Scientist: The site on this bacterial type II HicA family toxin mixes greasy side chains with arginines and lysines. How does a small helical binder cover the first while accommodating the second?

The target: MARRFSRKSKDLLKALRRLGYTLHRGRGDHTKVLFIAPCADGSDFKFSFPVDRGEIPEGTFRAMLNQAGGLNEEQLLGALEGTFTETDYRALIASRTRTELLRLTMGRRFRS

The starting minibinder: SRRERKRQLKRQRTAAYREFKRLDRELERAERRGASKKTINRISDKAYRAYQEIDRLTAMINAL

Predicted complex (target, then binder):
């Protein structure tokens, strides 16, 4: 059976920090995460999204994986375990064009 | 009011998302016709600016 990443905000934030994200506390229960890395053409791509305190609904969690440039649960588990590093994550981002990253991060985010 | 301000920002974000989608369709058409790298980059820059605007508006909404 495939391992599942815990959908707790604390675990997600820990994994993201290990991948190189900086965390910025906002008002109330909001934390903003931020990461900047070059994509395939060498230009910087900015990844930023809010993470609300507590358990993350499944649909929101899937959207966050996309907002991080197309991560999967195994990669997030690897970040906690040290088997998927910031260097690995930067290499993943560098393998994608800006257009690919835009389409990954912006897919179906705003339905309401 | 704060609620009114939040509503206004959400409308702006929806408009920015629509602009992003328009630009993505324009980019797809340019890719299909084999447009130059310069043309692709120009459209992609506009799409990235829309993406950044959505991020900015989201931060403002969450700060309210």
């Amino acid at each position: 059976m495939a391992r599942r990443f815990s959908r707790k905000s604390k675990d997600l934030l820990k994994a993201l920090r290990r991948l190189g994200y900086t965390l910025h506390r906002g008002r109330g229960d909001h934390t903003k995460v931020l990461f900047i890395a070059p994509c395939a053409d060498g230009s910087d791509f900015k990844f930023s999204f809010p993470v609300d305190r507590g358990e993350i609904p499944e649909g929101t969690f899937r959207a966050m994986l996309n907002q991080a440039g197309g991560l999967n649960e195994e990669q997030l588990l690897g970040a906690l375990e040290g088997t998927f590093t910031e260097t690995d994550y930067r290499a993943l981002i560098a393998s994608r064009t800006r257009t690919e990253l835009l389409r990954l991060t912006m897919g179906r985010r705003f339905r309401s | 009011s704060r609620r009114e301000r939040k509503r206004q920002l959400k409308r702006q974000r929806t408009a920015a998302y629509r602009e992003f989608k328009r630009l993505d369709r324009e980019l797809e058409r340019a890719e299909r016709r084999g447009a130059s790298k310069k043309t692709i980059n120009r459209i992609s820059d506009k799409a990235y600016r829309a993406y950044q605007e959505i991020d900015r508006l989201t931060a403002m909404i969450n700060a309210l």

Colleague: Every structure and binding outcome here is a prediction, with nothing measured. The binder's first helix lays Tyr17 and Phe20 against the target's Met106, while Asp24 and Glu31 pair with the target's Arg103. Its second helix places Tyr48 and Tyr51 on the target's Phe45 and Leu102.

Scientist: What does I54V, in the second helix, do?

Colleague: It is predicted to diminish binding sharply, leaving no reliable complex. Ile54 only grazes the target's Met106 and Phe110, so its contacts hardly explain why losing one methyl group costs so much.

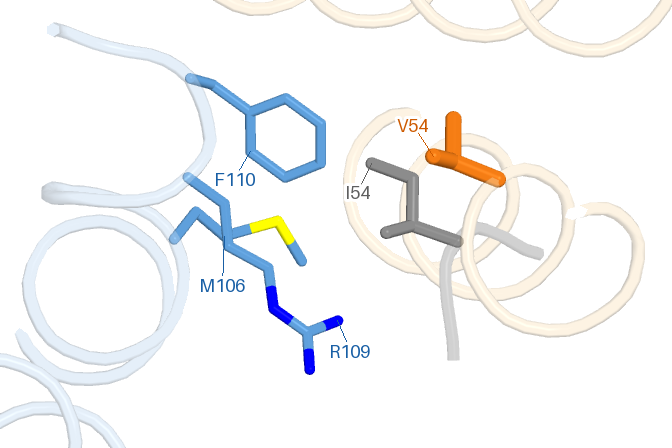
I54V near the target's Met106, Arg109 and Phe110, with the old side chain gray, the new one orange and target residues blue. Each close-up shows one of several predicted models, with close polar atoms joined by dashes; the discussion ignores those that don't recur across predictions.

Scientist: And I54R+D55E+A63I?

Colleague: That scores far below the start, with no dependable pose. Asp55 had a salt bridge to the target's Lys46 and a hydrogen bond to its Ser48, while Ala63 brushed its Arg27. Longer glutamate might misalign those bonds, or arginine might dislike the greasy surroundings, but the mutations cannot be judged separately.

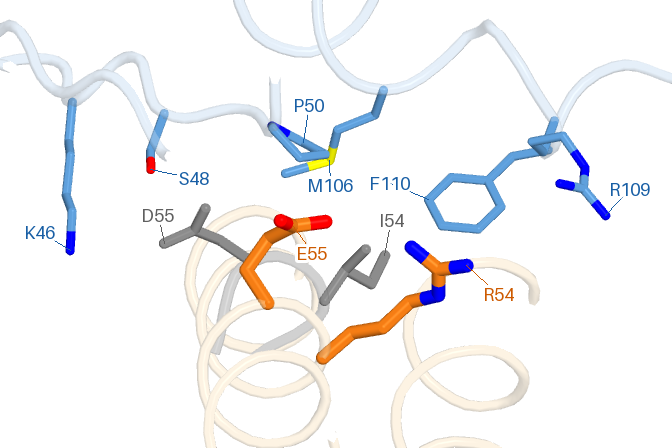
D55E and I54R with the target's Lys46, Ser48, Met106 and Phe110.

Scientist: How about R2Y+Y51M+I54L?

Colleague: Computed binding drops steeply, and the binder's placement is uncertain. The variant removes a positive charge near the target's Arg27, but also Tyr51, which touches the target's Phe45, Leu102 and Met106 and hydrogen-bonds to its Lys46 backbone. Methionine cannot donate that bond, though any of the three could be responsible.

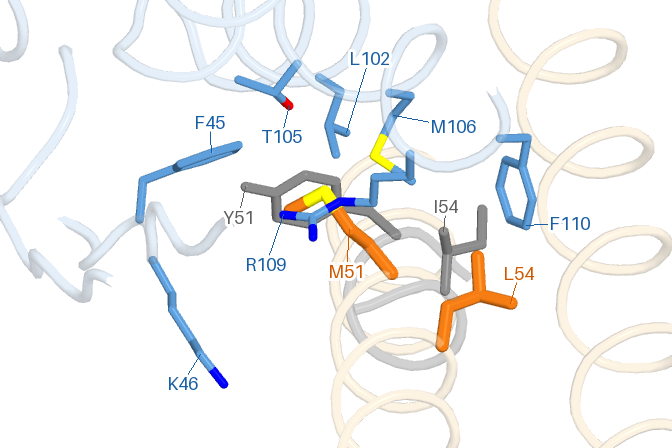
Y51M and I54L beside the target's Phe45, Lys46, Leu102 and Met106.

Scientist: What of Y51R alone?

Colleague: It falls far below the start, without a trustworthy pose. Arginine can donate hydrogen bonds, so that ability alone is evidently insufficient. Its broad tip may fit poorly where the ring lay.

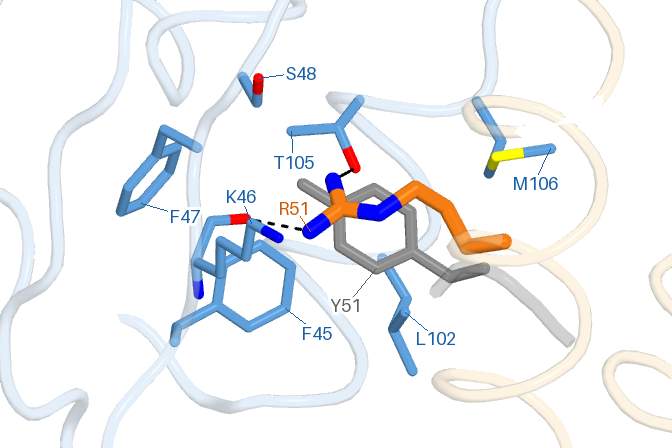
Y51R among the target's Phe45, Lys46, Leu102 and Met106.

Scientist: What happens with E28R, in the first helix?

Colleague: It is predicted to boost binding and becomes the running best. Glu28 scarcely reached the target's Arg103, whereas Arg28 rests against it. Their charges match, but arginines can stack, and the binder's Asp24 and Glu31 may offset the repulsion.

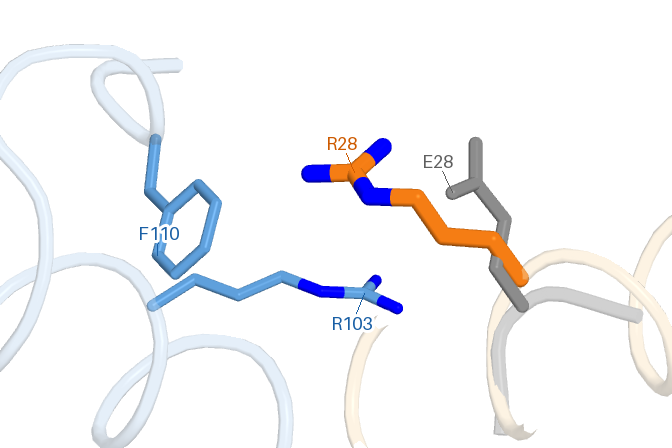
E28R with the target's Arg103 and Phe110.

Scientist: Then R28Y?

Colleague: Computed binding goes down heavily, and no convincing complex forms. Tyrosine can stack on arginine in principle, but its rigid ring may be unable to reproduce Arg28's fit against the target's Arg103.

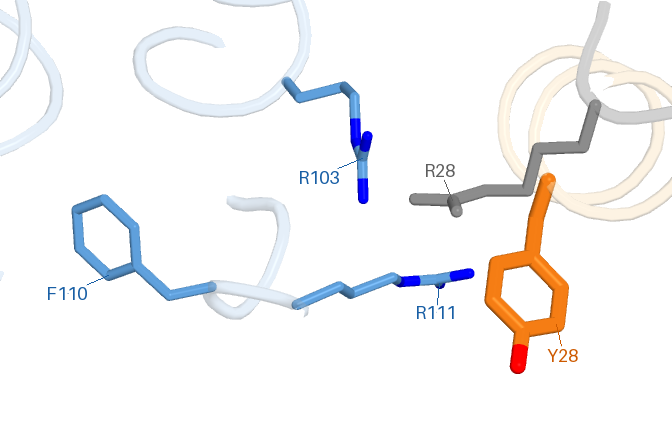
R28Y near the target's Arg103, Phe110 and Arg111.

Scientist: How does A47Y fare, in the second helix?

Colleague: It scores far below the running best, with the pose unresolved. Ala47 only skims the target's Leu102, but light contact need not mean there is room for a ring.

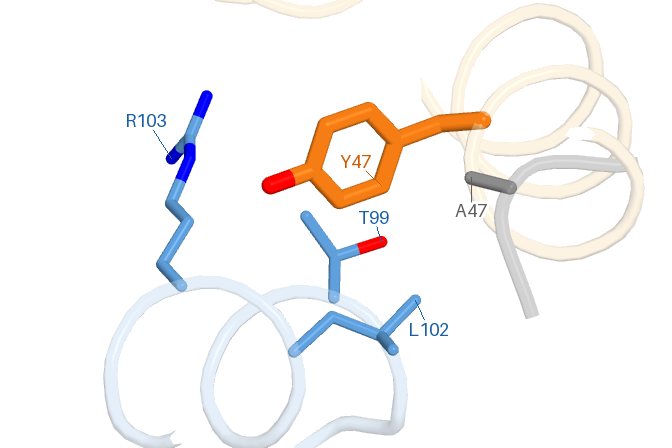
A47Y facing the target's Thr99, Leu102 and Arg103.

Scientist: And N62S, near the binder's C-terminus?

Colleague: Computed binding is essentially unchanged, so Asn62 stays. The asparagine grazes the target's His30 and Pro50. Serine gains a backbone hydrogen bond with His30 and settles on Pro50, and the binder's Arg13 meets the target's Phe110, yet these bring no net benefit.

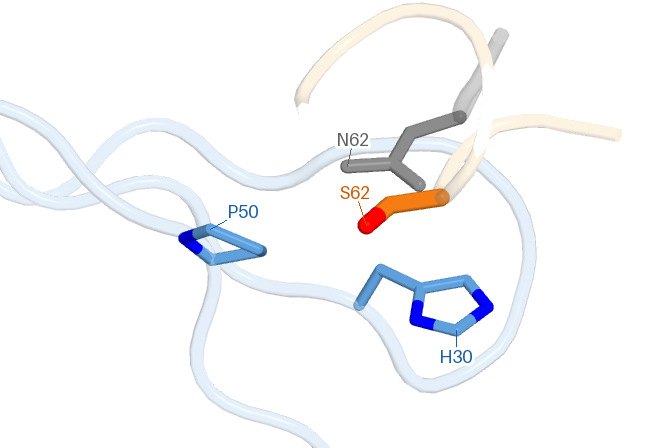
N62S beside the target's His30 and Pro50.

Scientist: What about S44Y?

Colleague: That is predicted to diminish binding greatly, with no credible arrangement. Ser44 hydrogen-bonds to the target's Arg98 and Thr99. Tyrosine carries its hydroxyl much farther out, probably beyond those partners.

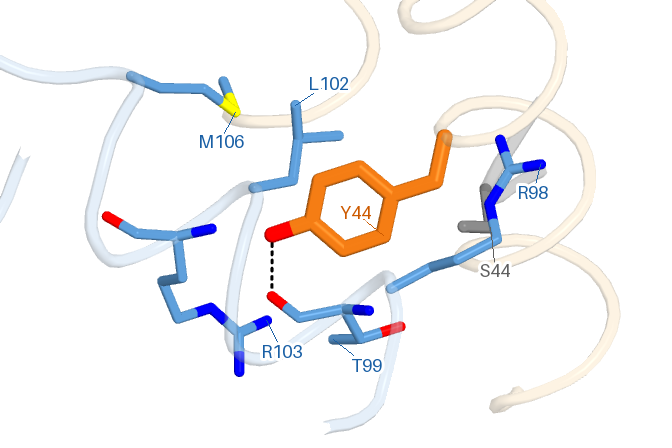
S44Y with the target's Arg98, Thr99 and Leu102.

Scientist: Does Y48W change anything?

Colleague: Computed binding plunges, and the pose becomes unreliable. Tyr48 lies against the target's Phe45, Arg98 and Leu102 and hydrogen-bonds to its Lys46 backbone. Tryptophan is wider and places its donor differently, so it may be unable to do both jobs.

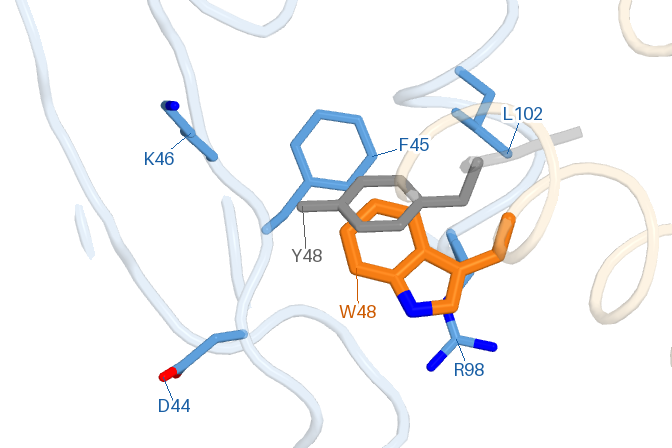
Y48W amid the target's Phe45, Lys46, Arg98 and Leu102.

Scientist: And Y51V?

Colleague: It scores far below the running best, again without a dependable complex. Valine lacks Tyr51's reach and has no side-chain donor for the target's Lys46 backbone, which could explain the loss.

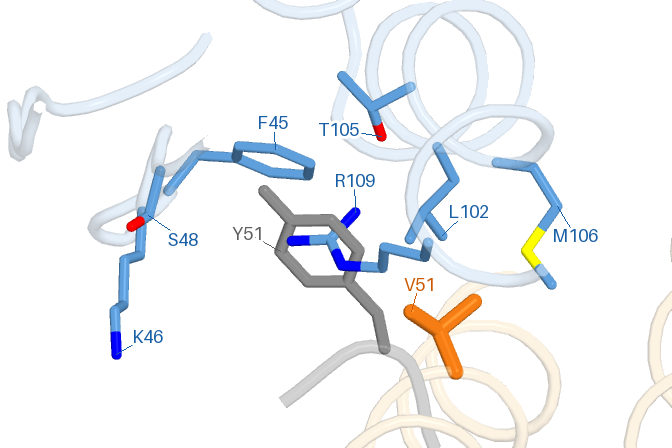
Y51V near the target's Phe45, Lys46, Leu102 and Met106.

Scientist: What does R28Q give?

Colleague: A large fall in computed binding. Gln28 only brushes the target's Arg103, much as glutamate did. Removing the repulsion apparently does not make up for losing arginine's close contact.

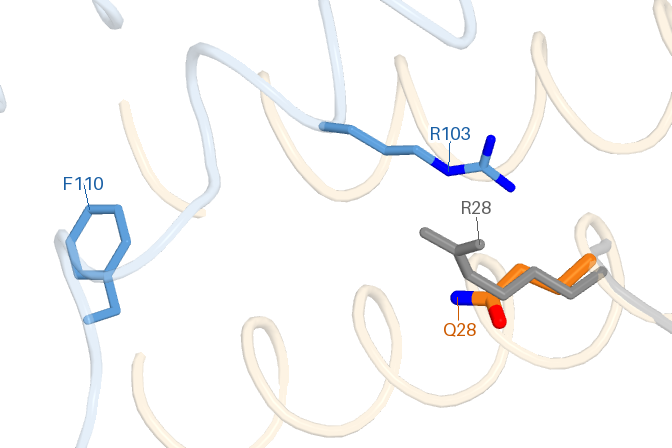
R28Q with the target's Arg103 and Phe110.

Scientist: How does N62Y do?

Colleague: It scores above the running best and takes its place, keeping Arg28. Where asparagine hardly touched the target's His30 and Pro50, tyrosine lies against both. Aromatic rings pair well with histidine and proline, and the broader surface may supply what serine could not.

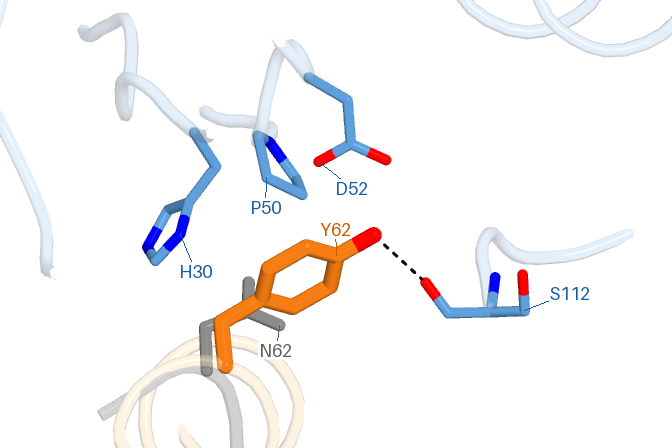
N62Y beside the target's His30, Pro50 and Asp52.

Scientist: And A47W on that design?

Colleague: Computed binding goes down sharply, with no reliable placement. Two large rings have now fared badly in place of Ala47, suggesting little space beside the target's Leu102.

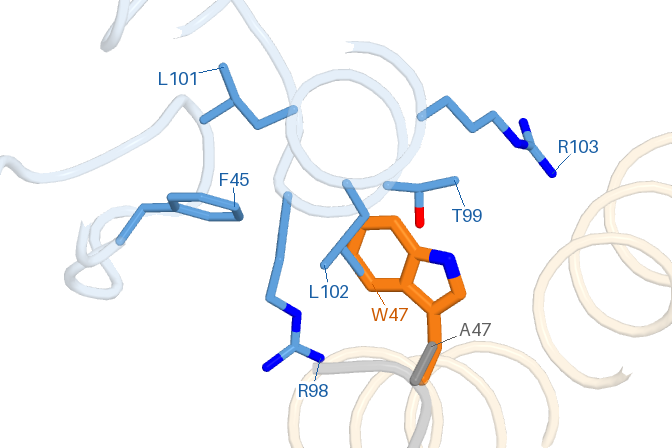
A47W, laid onto the earlier design's pose, with the target's Arg98, Thr99 and Leu102.

Scientist: What does Y51V do with Tyr62 present?

Colleague: It is still predicted to diminish binding greatly, though this time there is a pose to inspect. Val51 keeps the target's Leu102 and Met106 but loses its Phe45 and the Lys46 backbone bond. The binder's Gln52 now touches Lys46, while its Asp55 loses the salt bridge there, and its Asn41 and Ser44 lose hydrogen bonds to the target's Arg98 and Thr99, respectively. Shortening one side chain seems to unsettle much of the helix.

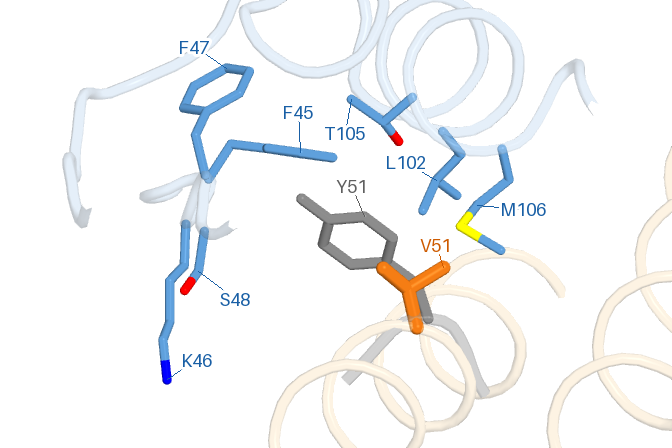
Y51V with the target's Phe45, Lys46, Leu102 and Met106.

Scientist: What about D24S, in the first helix?

Colleague: It scores far below the running best, and no pose is convincing. Asp24 both touches the target's Arg103 and forms a salt bridge with it. Neutral serine cannot supply that charge, which may matter especially with the binder's Arg28 nearby.

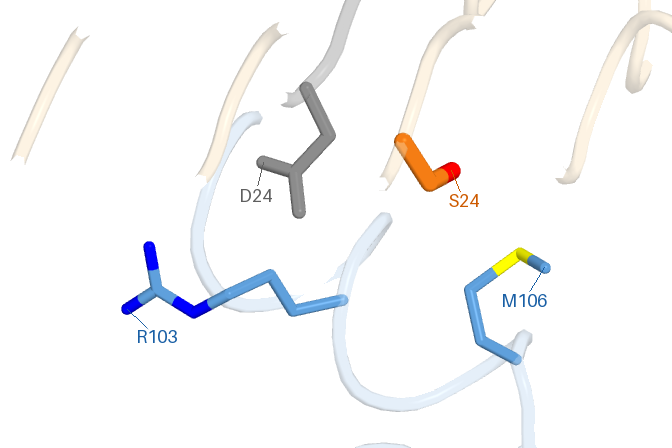
D24S near the target's Arg103 and Met106.

Scientist: And Y51K+I54V+A59D?

Colleague: Computed binding goes up, and all three are kept. Lys51 preserves tyrosine's contacts with the target's Phe45, Leu102, Met106 and Lys46 backbone, plausibly because a long carbon chain ends in a compact donor. Val54 meets the target's Phe110 as well as the Met106 that isoleucine touched. Ala59 only grazed the target's Lys32, whereas Asp59 rests against it and forms a salt bridge.

Elsewhere, the binder's Tyr17 gains contact and a backbone hydrogen bond with the target's Arg109, while the Ser44 bond to Thr99 and the Asp55 bridge to Lys46 disappear. No single mutation can take the credit, and I54V alone scored far below the start, so context appears to matter.

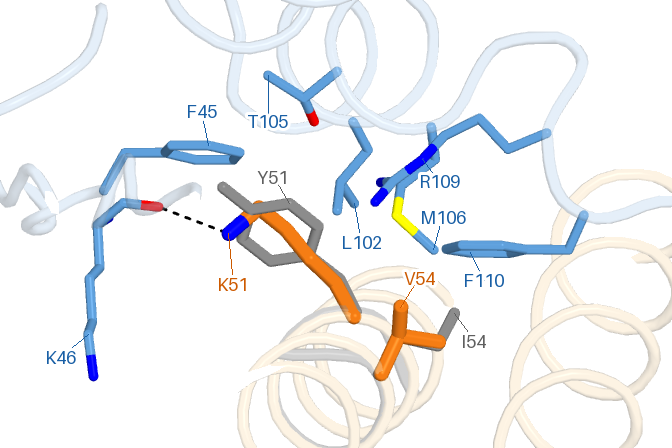
Y51K and I54V with the target's Phe45, Lys46, Leu102, Met106 and Phe110.

Scientist: Which design is best overall?

Colleague: The one carrying E28R+Y51K+I54V+A59D+N62Y, which scores far above the start and has a confidently predicted interface.

Its sequence: SRRERKRQLKRQRTAAYREFKRLDRELRRAERRGASKKTINRISDKAYRAKQEVDRLTDMIYAL

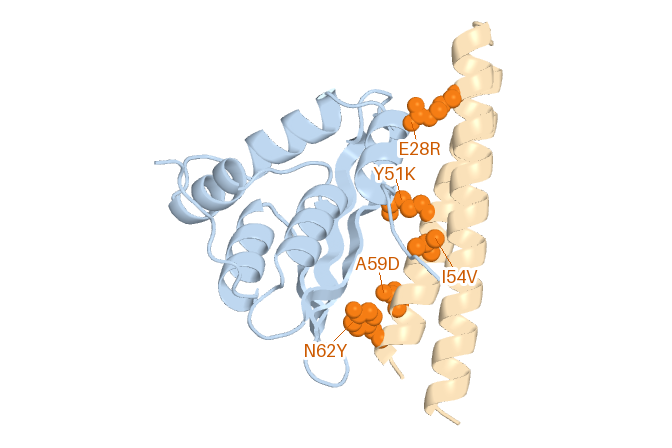
The final complex, with the target pale blue, the binder pale orange and side chains differing from the start as orange spheres.

Scientist: So what does this target want from a binder?

Colleague: The predictions favor covering the target's Phe45, Leu102, Met106 and Phe110 with the binder's Tyr17, Phe20, Tyr48 and residues 51 and 54. Tyr48 and position 51 also bond to the target's Lys46 backbone. Position 51 suits tyrosine, or lysine alongside Val54 and Asp59, whereas valine and arginine score poorly.

Around that core, they favor acids at binder positions 24, 31, 45 and 59 facing the target's Arg103, Arg98 and Lys32, although only Asp24 is probed on its own. Arginine at 28 against Arg103 and tyrosine at 62 on His30 and Pro50 each improve computed binding. They argue against large rings at 44 and 47, tryptophan at 48, tyrosine or glutamine at 28, and removing the charge at 24.